Substitutions in a minibinder against a mimivirus BTB domain

The surface covered by this binder was a largely hydrophobic stretch of helices and strand, bordered by loops carrying polar and acidic side chains. It belongs to the BTB domain of putative BTB/POZ domain-containing protein L76 from Acanthamoeba polyphaga mimivirus. The 78-residue minibinder laid its first helix across this surface, flanked by its N-terminal loop and its second and fourth helices.

Target sequence: TDIILEIEDDNSIITMNLHKNILAASCSYFDRLFNGNFLDSNTQKVKINVSNSLITKNIIKSFYGQENDVID

Starting binder: PPNRVYSPEERITLILGAIILRGLQLLEKRPNYVRLRRFIRDAIRYIVPRDPALSALREAVDADDWDRVLELVREAAQ

The predicted pose of the binder on its target:
Amino acid sequence: TDIILEIEDDNSIITMNLHKNILAASCSYFDRLFNGNFLDSNTQKVKINVSNSLITKNIIKSFYGQENDVID
Amino acid sequence: PPNRVYSPEERITLILGAIILRGLQLLEKRPNYVRLRRFIRDAIRYIVPRDPALSALREAVDADDWDRVLELVREAAQ
């Protein structure tokens, strides 16, 4: 892994160790972030704030080809 | 070739944009996933107040027009 994503909501923080090349291959937003500017390509850790960290985690796992269980 | 360094705010916006777009794709497969729909609405509302030029996206979210939301997010990704 080469990037750490900290996902914080009001109740918890989830940490995911992820792969820039997998994310960039799955989504142009990640491709733009990691491959479109060489200074940002060295990003190793990013924290985001969301309303639901578990849903965010499940969305990110789907980039790896996994269908996550839908809780709703 | 672009040589622009992204600000911390732009980096977060790109990450959230990726999450929103993927969430919309997942919602298209499971349209009754109410908690996912609410999550995406909250995420969009978080991003939109930081950039007033995104008023069309805010209006689409407020109108519950998820096809329009997806279209606008895909256009922004280009």
């Amino acid at each position: 892994t080469d990037i750490i994503l900290e996902i914080e909501d009001d109740n918890s923080i989830i940490t995911m160790n992820l792969h820039k090349n997998i994310l960039a291959a799955s989504c142009s937003y990640f491709d733009r972030l990691f491959n479109g500017n060489f200074l940002d390509s060295n990003t190793q850790k990013v924290k985001i704030n969301v309303s639901n960290s578990l849903i965010t985690k499940n969305i990110i796992k789907s980039f790896y080809g996994q269908e996550n269980d839908v809780i709703d | 070739p672009p040589n622009r360094v992204y600000s911390p705010e732009e980096r977060i916006t790109l990450i959230l944009g990726a999450i929103i777009l993927r969430g919309l794709q997942l919602l298209e497969k499971r349209p009754n996933y109410v908690r996912l729909r609410r999550f995406i609405r909250d995420a969009i509302r978080y991003i939109v107040p930081r950039d007033p030029a995104l008023s069309a996206l805010r209006e689409a979210v407020d109108a519950d027009d998820w096809d329009r939301v997806l279209e606008l997010v895909r256009e922004a990704a280009q």

All structures and changes in binding were computed, and none was measured in the lab. Each trial was compared with the parent, meaning the best design up to that point. Target residues are labelled as such, and all others are the binder's.

1. A18G, in the first helix, was predicted to impair binding severely. Alanine had rested against target Y29 and F30, and with glycine the binder could not be placed reliably. Losing the methyl group probably removed a snug contact while also making the helix less stable.

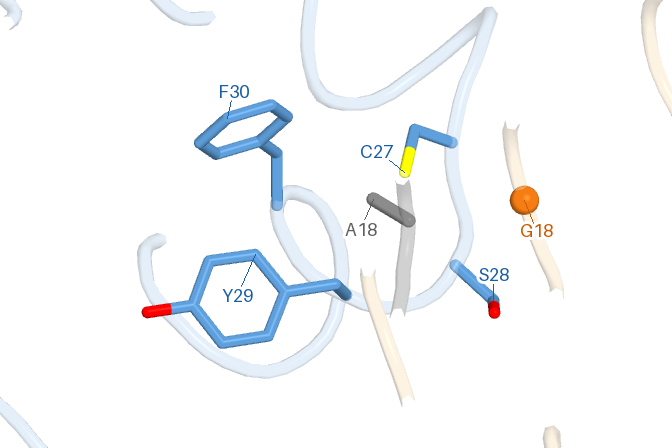
A18G beside target C27, S28, Y29 and F30, with the old residue in gray, the new in orange and the target's in blue. Only one of the repeated predictions is pictured each time, with dashes for its possible hydrogen bonds; a bond that most other predictions lack is treated as absent in the text.

2. V5P, in the N-terminal loop, was predicted to improve binding and became part of the parent. Proline touched target L39 just as valine had, while A18 lost its contact with target Y29. The contacts do not explain the gain, though proline's restricted backbone may have steadied the loop.

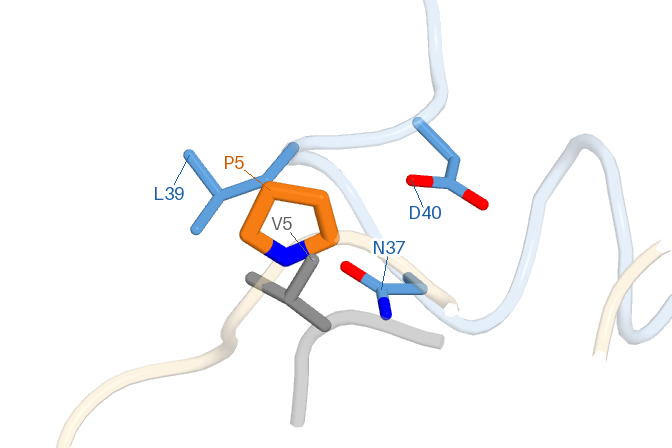
V5P with target N37, L39 and D40.

3. R11I/A18Y, both in the first helix, sent computed binding sharply down. Isoleucine met target L39 and V46 but gave up arginine's salt bridge to target D40. Tyrosine reached target C27 and Y29 as well as F30, while the N-terminal loop lost hydrogen bonds to target N37 and D40. The missing charge, the bulky ring or both could have been responsible.

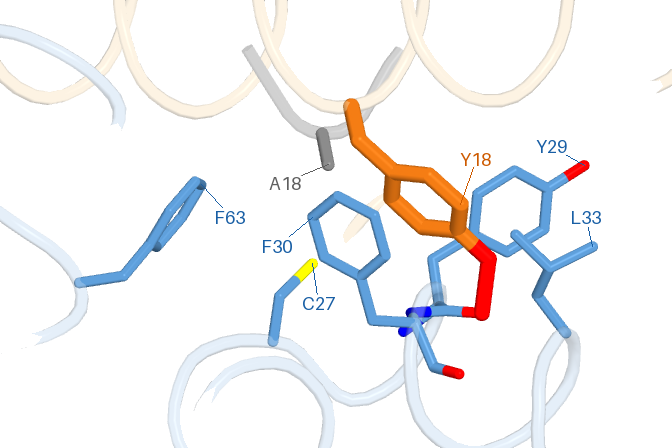
A18Y among target C27, Y29, F30, L33 and F63.

4. Y6M/F39H underperformed the parent in silico. In the N-terminal loop, methionine stayed against target L33 but lost tyrosine's hydrogen bond to the backbone of target R32. In the second helix, histidine hydrogen-bonded to target T56 but lacked phenylalanine's contact with target I59. Either trade might account for the decline.

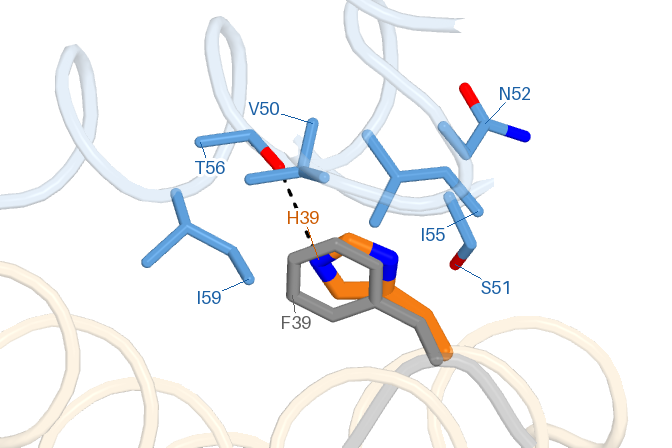
F39H with target V50, S51, N52, I55, T56 and I59.

5. A43E, in the second helix, lowered predicted affinity. Alanine had made no consistent contact, whereas glutamate touched target V50 and hydrogen-bonded to the side chain and backbone of target S51. However, I15 lost touch with target L5. The new bonds may not have repaid the cost of stripping water from a carboxylate.

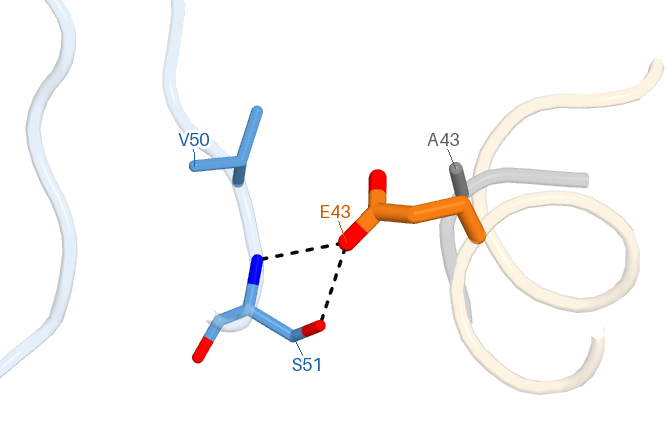
A43E next to target V50 and S51.

6. R11I/A18L was predicted to be damaging. Leucine extended beyond target F30 to target L23, C27 and F63, but the salt bridge to target D40 disappeared again, along with some N-terminal loop contacts. The drop was smaller than in trial 3, which shared this parent and R11I, suggesting that leucine fitted position 18 better than tyrosine. Leucine was never tested alone.

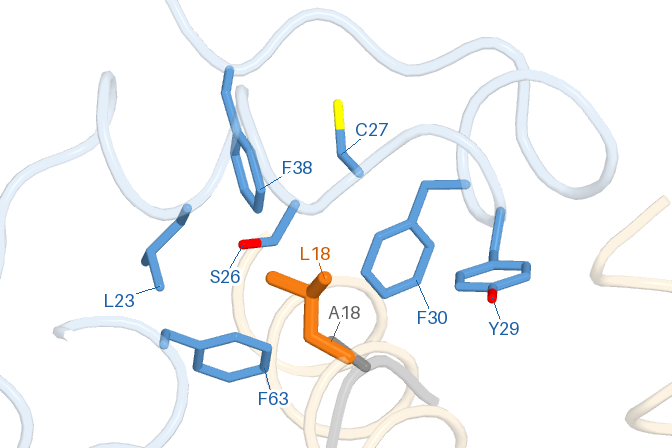
A18L among target L23, S26, C27, Y29, F30, F38 and F63.

7. I15T, in the first helix, gave far lower predicted affinity. Isoleucine had nestled among target L5, F30, L33, V46 and I48, and threonine retained only the last of these. Loop hydrogen bonds to target N37 and D40 also went. Threonine was probably too small and polar for this greasy pocket.

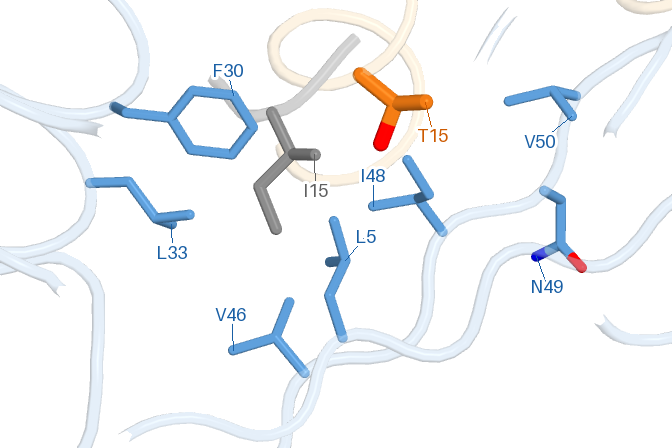
I15T with target L5, F30, L33, V46, I48, N49 and V50.

8. P8Q, near the start of the first helix, was predicted to be advantageous and was carried forward. Proline had no lasting partner, and glutamine only grazed target K45, V46 and K47. R11, however, gained a hydrogen bond to target T43, so the benefit may have come indirectly from a small adjustment of the helix.

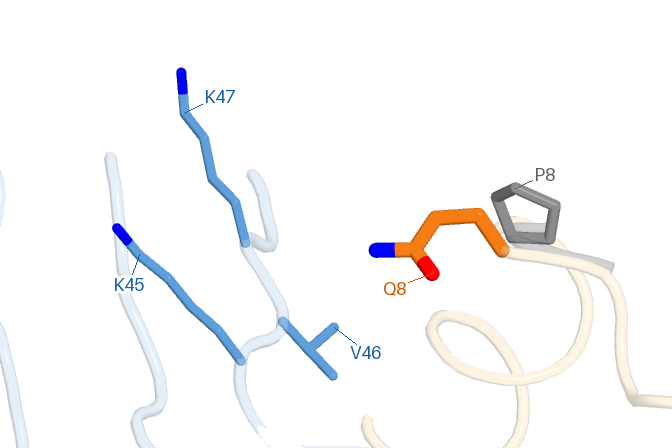
P8Q alongside target K45, V46 and K47.

9. I15L/I19A, both in the first helix, greatly underperformed in silico. I15 had filled the pocket around target F30, I19 had lain against target I59 and I60, and the variant had no dependable binding arrangement. Reshaping one hydrophobic side chain while shortening the other plausibly spoiled the fit, though their effects could not be separated.

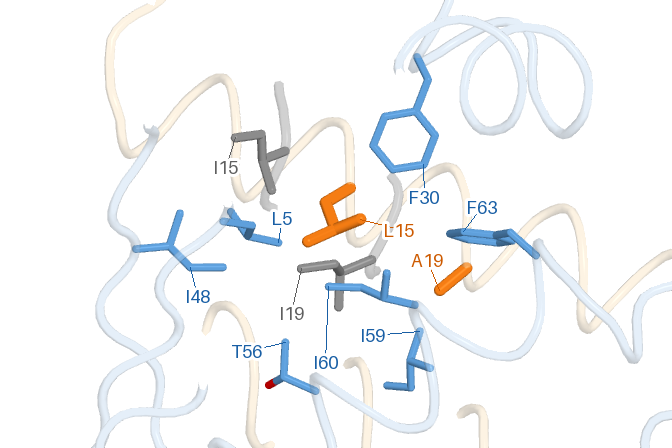
I15L/I19A with target L5, F30, I48, T56, I59, I60 and F63.

10. A43E, now on the parent carrying Q8, again brought computed binding down. Glutamate made the same contacts with target V50 and S51, while neighbouring D42 lost its contact with that serine and V73 came away from target Y29. In both backgrounds, new hydrogen bonds came with losses elsewhere.

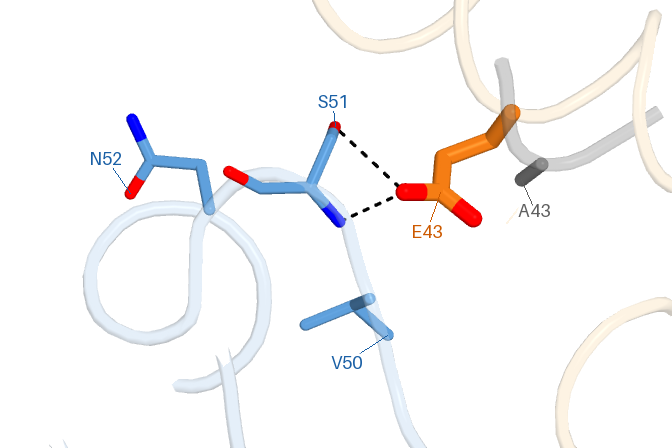
A43E near target V50, S51 and N52.

11. L36K, in the second helix, was predicted to be highly damaging. Leucine had only brushed target I55 and I59, yet lysine left the complex without a convincing model. Such light contacts hardly explain the result. Lysine may have put a charge in hydrophobic surroundings or disturbed the binder's own packing.

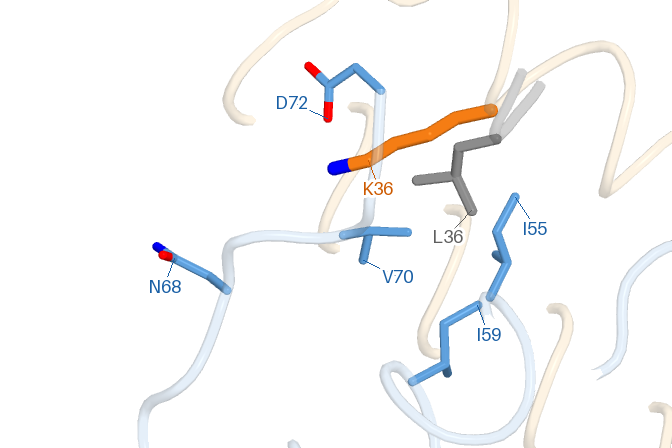
L36K with target I55, I59, N68, V70 and D72.

12. P5V, restoring the original loop residue, made predicted affinity much lower. Proline had touched target L39 and D40, and valine kept only the former. Y6 lost its backbone hydrogen bond to target D40, as did V73 to target Y29. This fitted the idea that proline held the loop in a useful shape.

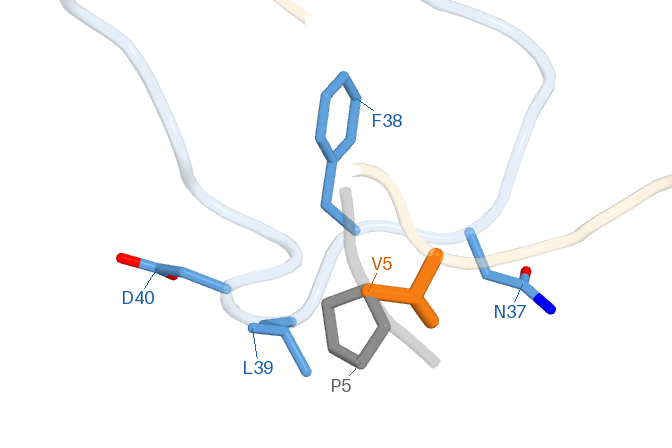
P5V beside target N37, F38, L39 and D40.

13. G17L/K29E, both in the first helix, outperformed the parent in silico and replaced it. Leucine settled against target Y29, which glycine had scarcely reached, and leucine also generally favors helices. Glutamate gave up lysine's salt bridge to target E67 and found no regular partner. Meanwhile, V34 and R35 gained backbone hydrogen bonds to target D72. Neither substitution was tested alone, so the credit belongs to the pair.

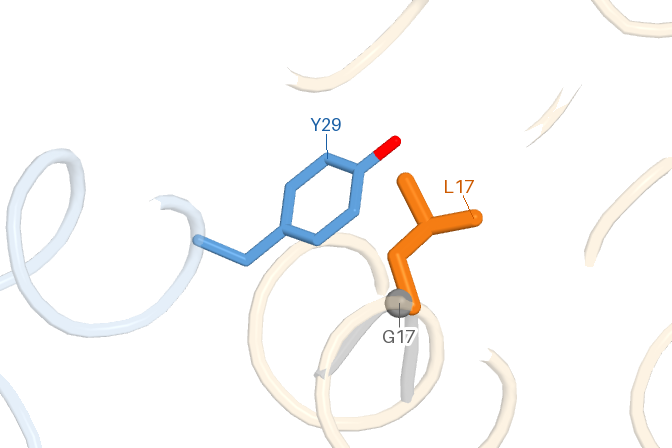
G17L and target Y29.

14. F39Q, in the second helix, was predicted to impair binding greatly. Phenylalanine had spanned target N52, I55, T56 and I59, whereas glutamine touched only target I55. Loop hydrogen bonds to target N37 and D40 were also lost. As with histidine earlier, a more polar residue seemed unable to cover this patch as fully.

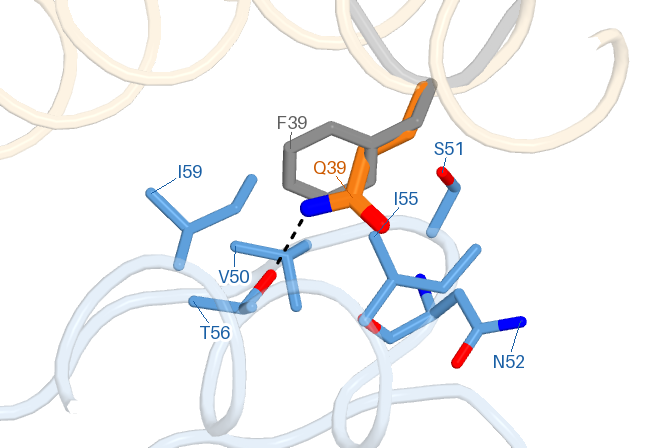
F39Q facing target V50, S51, N52, I55, T56 and I59.

15. L16E, in the first helix, drove computed binding far down. Leucine had leaned on target I48. Glutamate instead touched target V50 and hydrogen-bonded to target S51, and the binder sat differently on the target. Exchanging a hydrophobic contact for a charged group probably made the original placement less favorable.

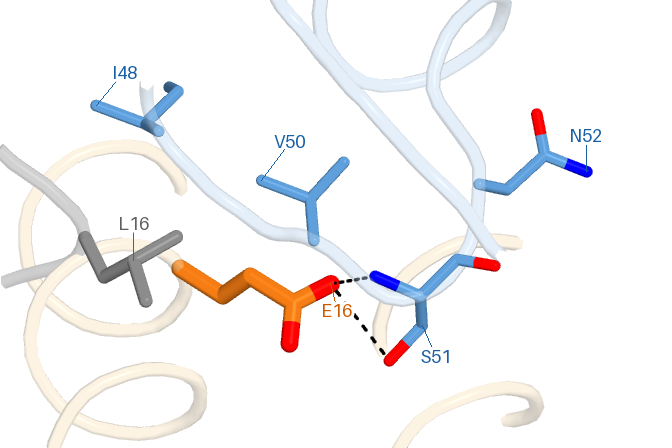
L16E with target I48, V50, S51 and N52.

16. I15W was predicted to be tolerated, with no clear change, so the parent stayed. Tryptophan kept most of isoleucine's partners, lost target I48 and added target L18, L23 and F34. The pocket apparently had room for a large hydrophobic ring, but contacts lost by R4, P5 and I12 may have offset the extra burial.

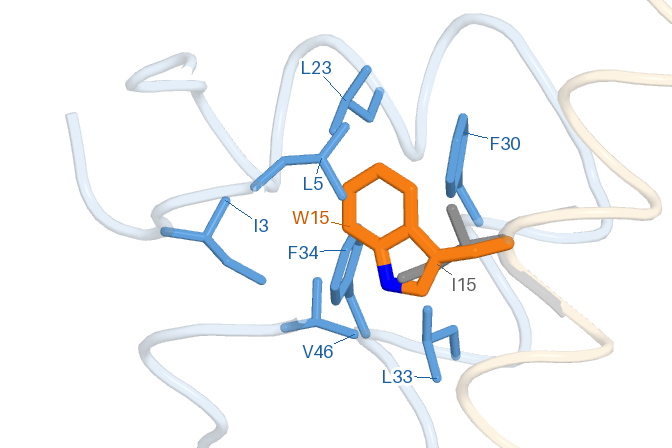
I15W among target I3, L5, L23, F30, L33, F34 and V46.

17. L17P cut predicted affinity drastically. Leucine had lain against target Y29, and with proline no trustworthy placement emerged. Proline lacks the amide hydrogen needed within a helix, so it probably distorted the binder's main contact helix, quite unlike its effect in the loop at position 5.

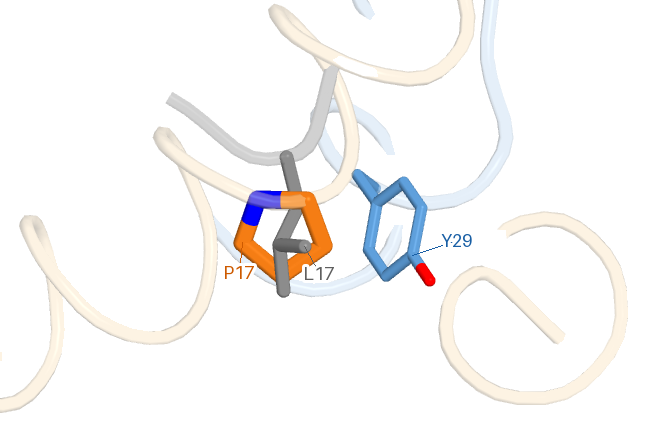
L17P near target Y29, with the variant laid onto the parent's pose.

18. R4M, in the N-terminal loop, left computed binding about level and was not kept. Methionine preserved the backbone hydrogen bond to target N37, and Y46 gained a contact with target V50. An interaction made through the main chain would be expected to depend little on the side chain.

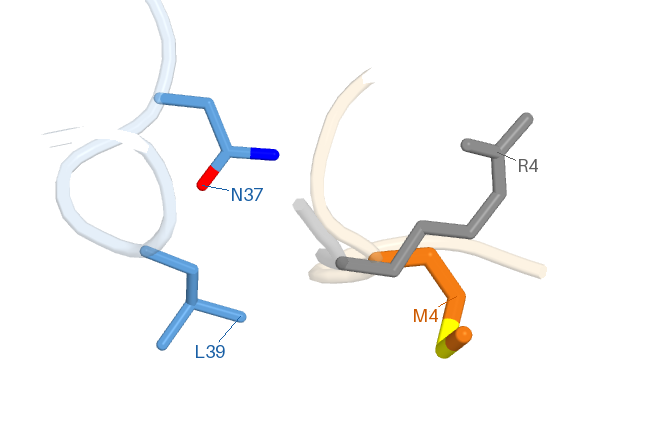
R4M next to target N37 and L39.

19. P5V, repeated on the parent carrying L17 and E29, was again predicted to be strongly damaging. Valine only skimmed target L39, where proline had sat firmly. Y6 once more lost its backbone hydrogen bond to target D40, and V34 and R35 lost theirs to target D72, hinting that the loop influenced how the whole binder was seated.

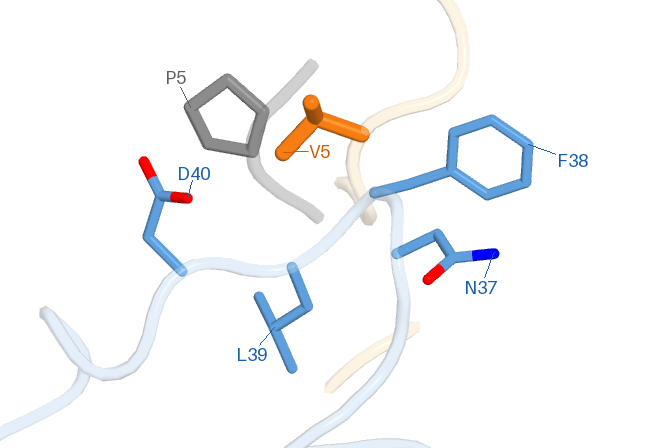
P5V with target N37, F38, L39 and D40.

The best design came from trial 13 and carried V5P/P8Q/G17L/K29E. Its predicted binding was far better than that of the starting design, and its interface was modelled with confidence.

Final binder: PPNRPYSQEERITLILLAIILRGLQLLEERPNYVRLRRFIRDAIRYIVPRDPALSALREAVDADDWDRVLELVREAAQ

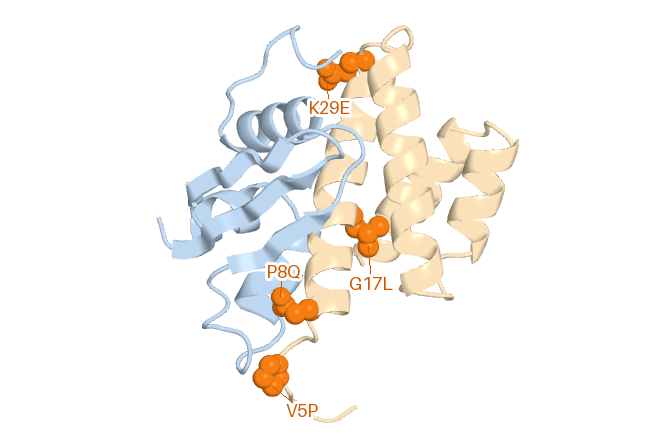
The whole final complex, with the target in pale blue, the binder in pale orange and side chains that differ from the start as orange spheres.

For this target, the predictions favored an unbroken first helix with a hydrophobic face. Position 15 needed a substantial nonpolar side chain, isoleucine or tryptophan, in the pocket around target F30 and L33. Around it, the favored design placed L16 on target I48, L17 on target Y29, A18 on target F30 and I19 on target I59 and I60. No tested variant improved on alanine at 18, although the larger replacements always came with R11I. In the second helix, nonpolar L36 and aromatic F39 were preferred.

At the rim, the predictions favored proline at 5 and glutamine at 8, while position 4 accepted arginine or methionine. The best design also retained R11's salt bridge to target D40, R22's hydrogen bonds to target S62, and backbone hydrogen bonds to target N37, D40 and D72. The changes to avoid, by these predictions, were glycine or proline in the middle of the first helix, polar or charged residues at 15, 16, 36 and 39, and glutamate at 43, even when the newcomer offered extra hydrogen bonds.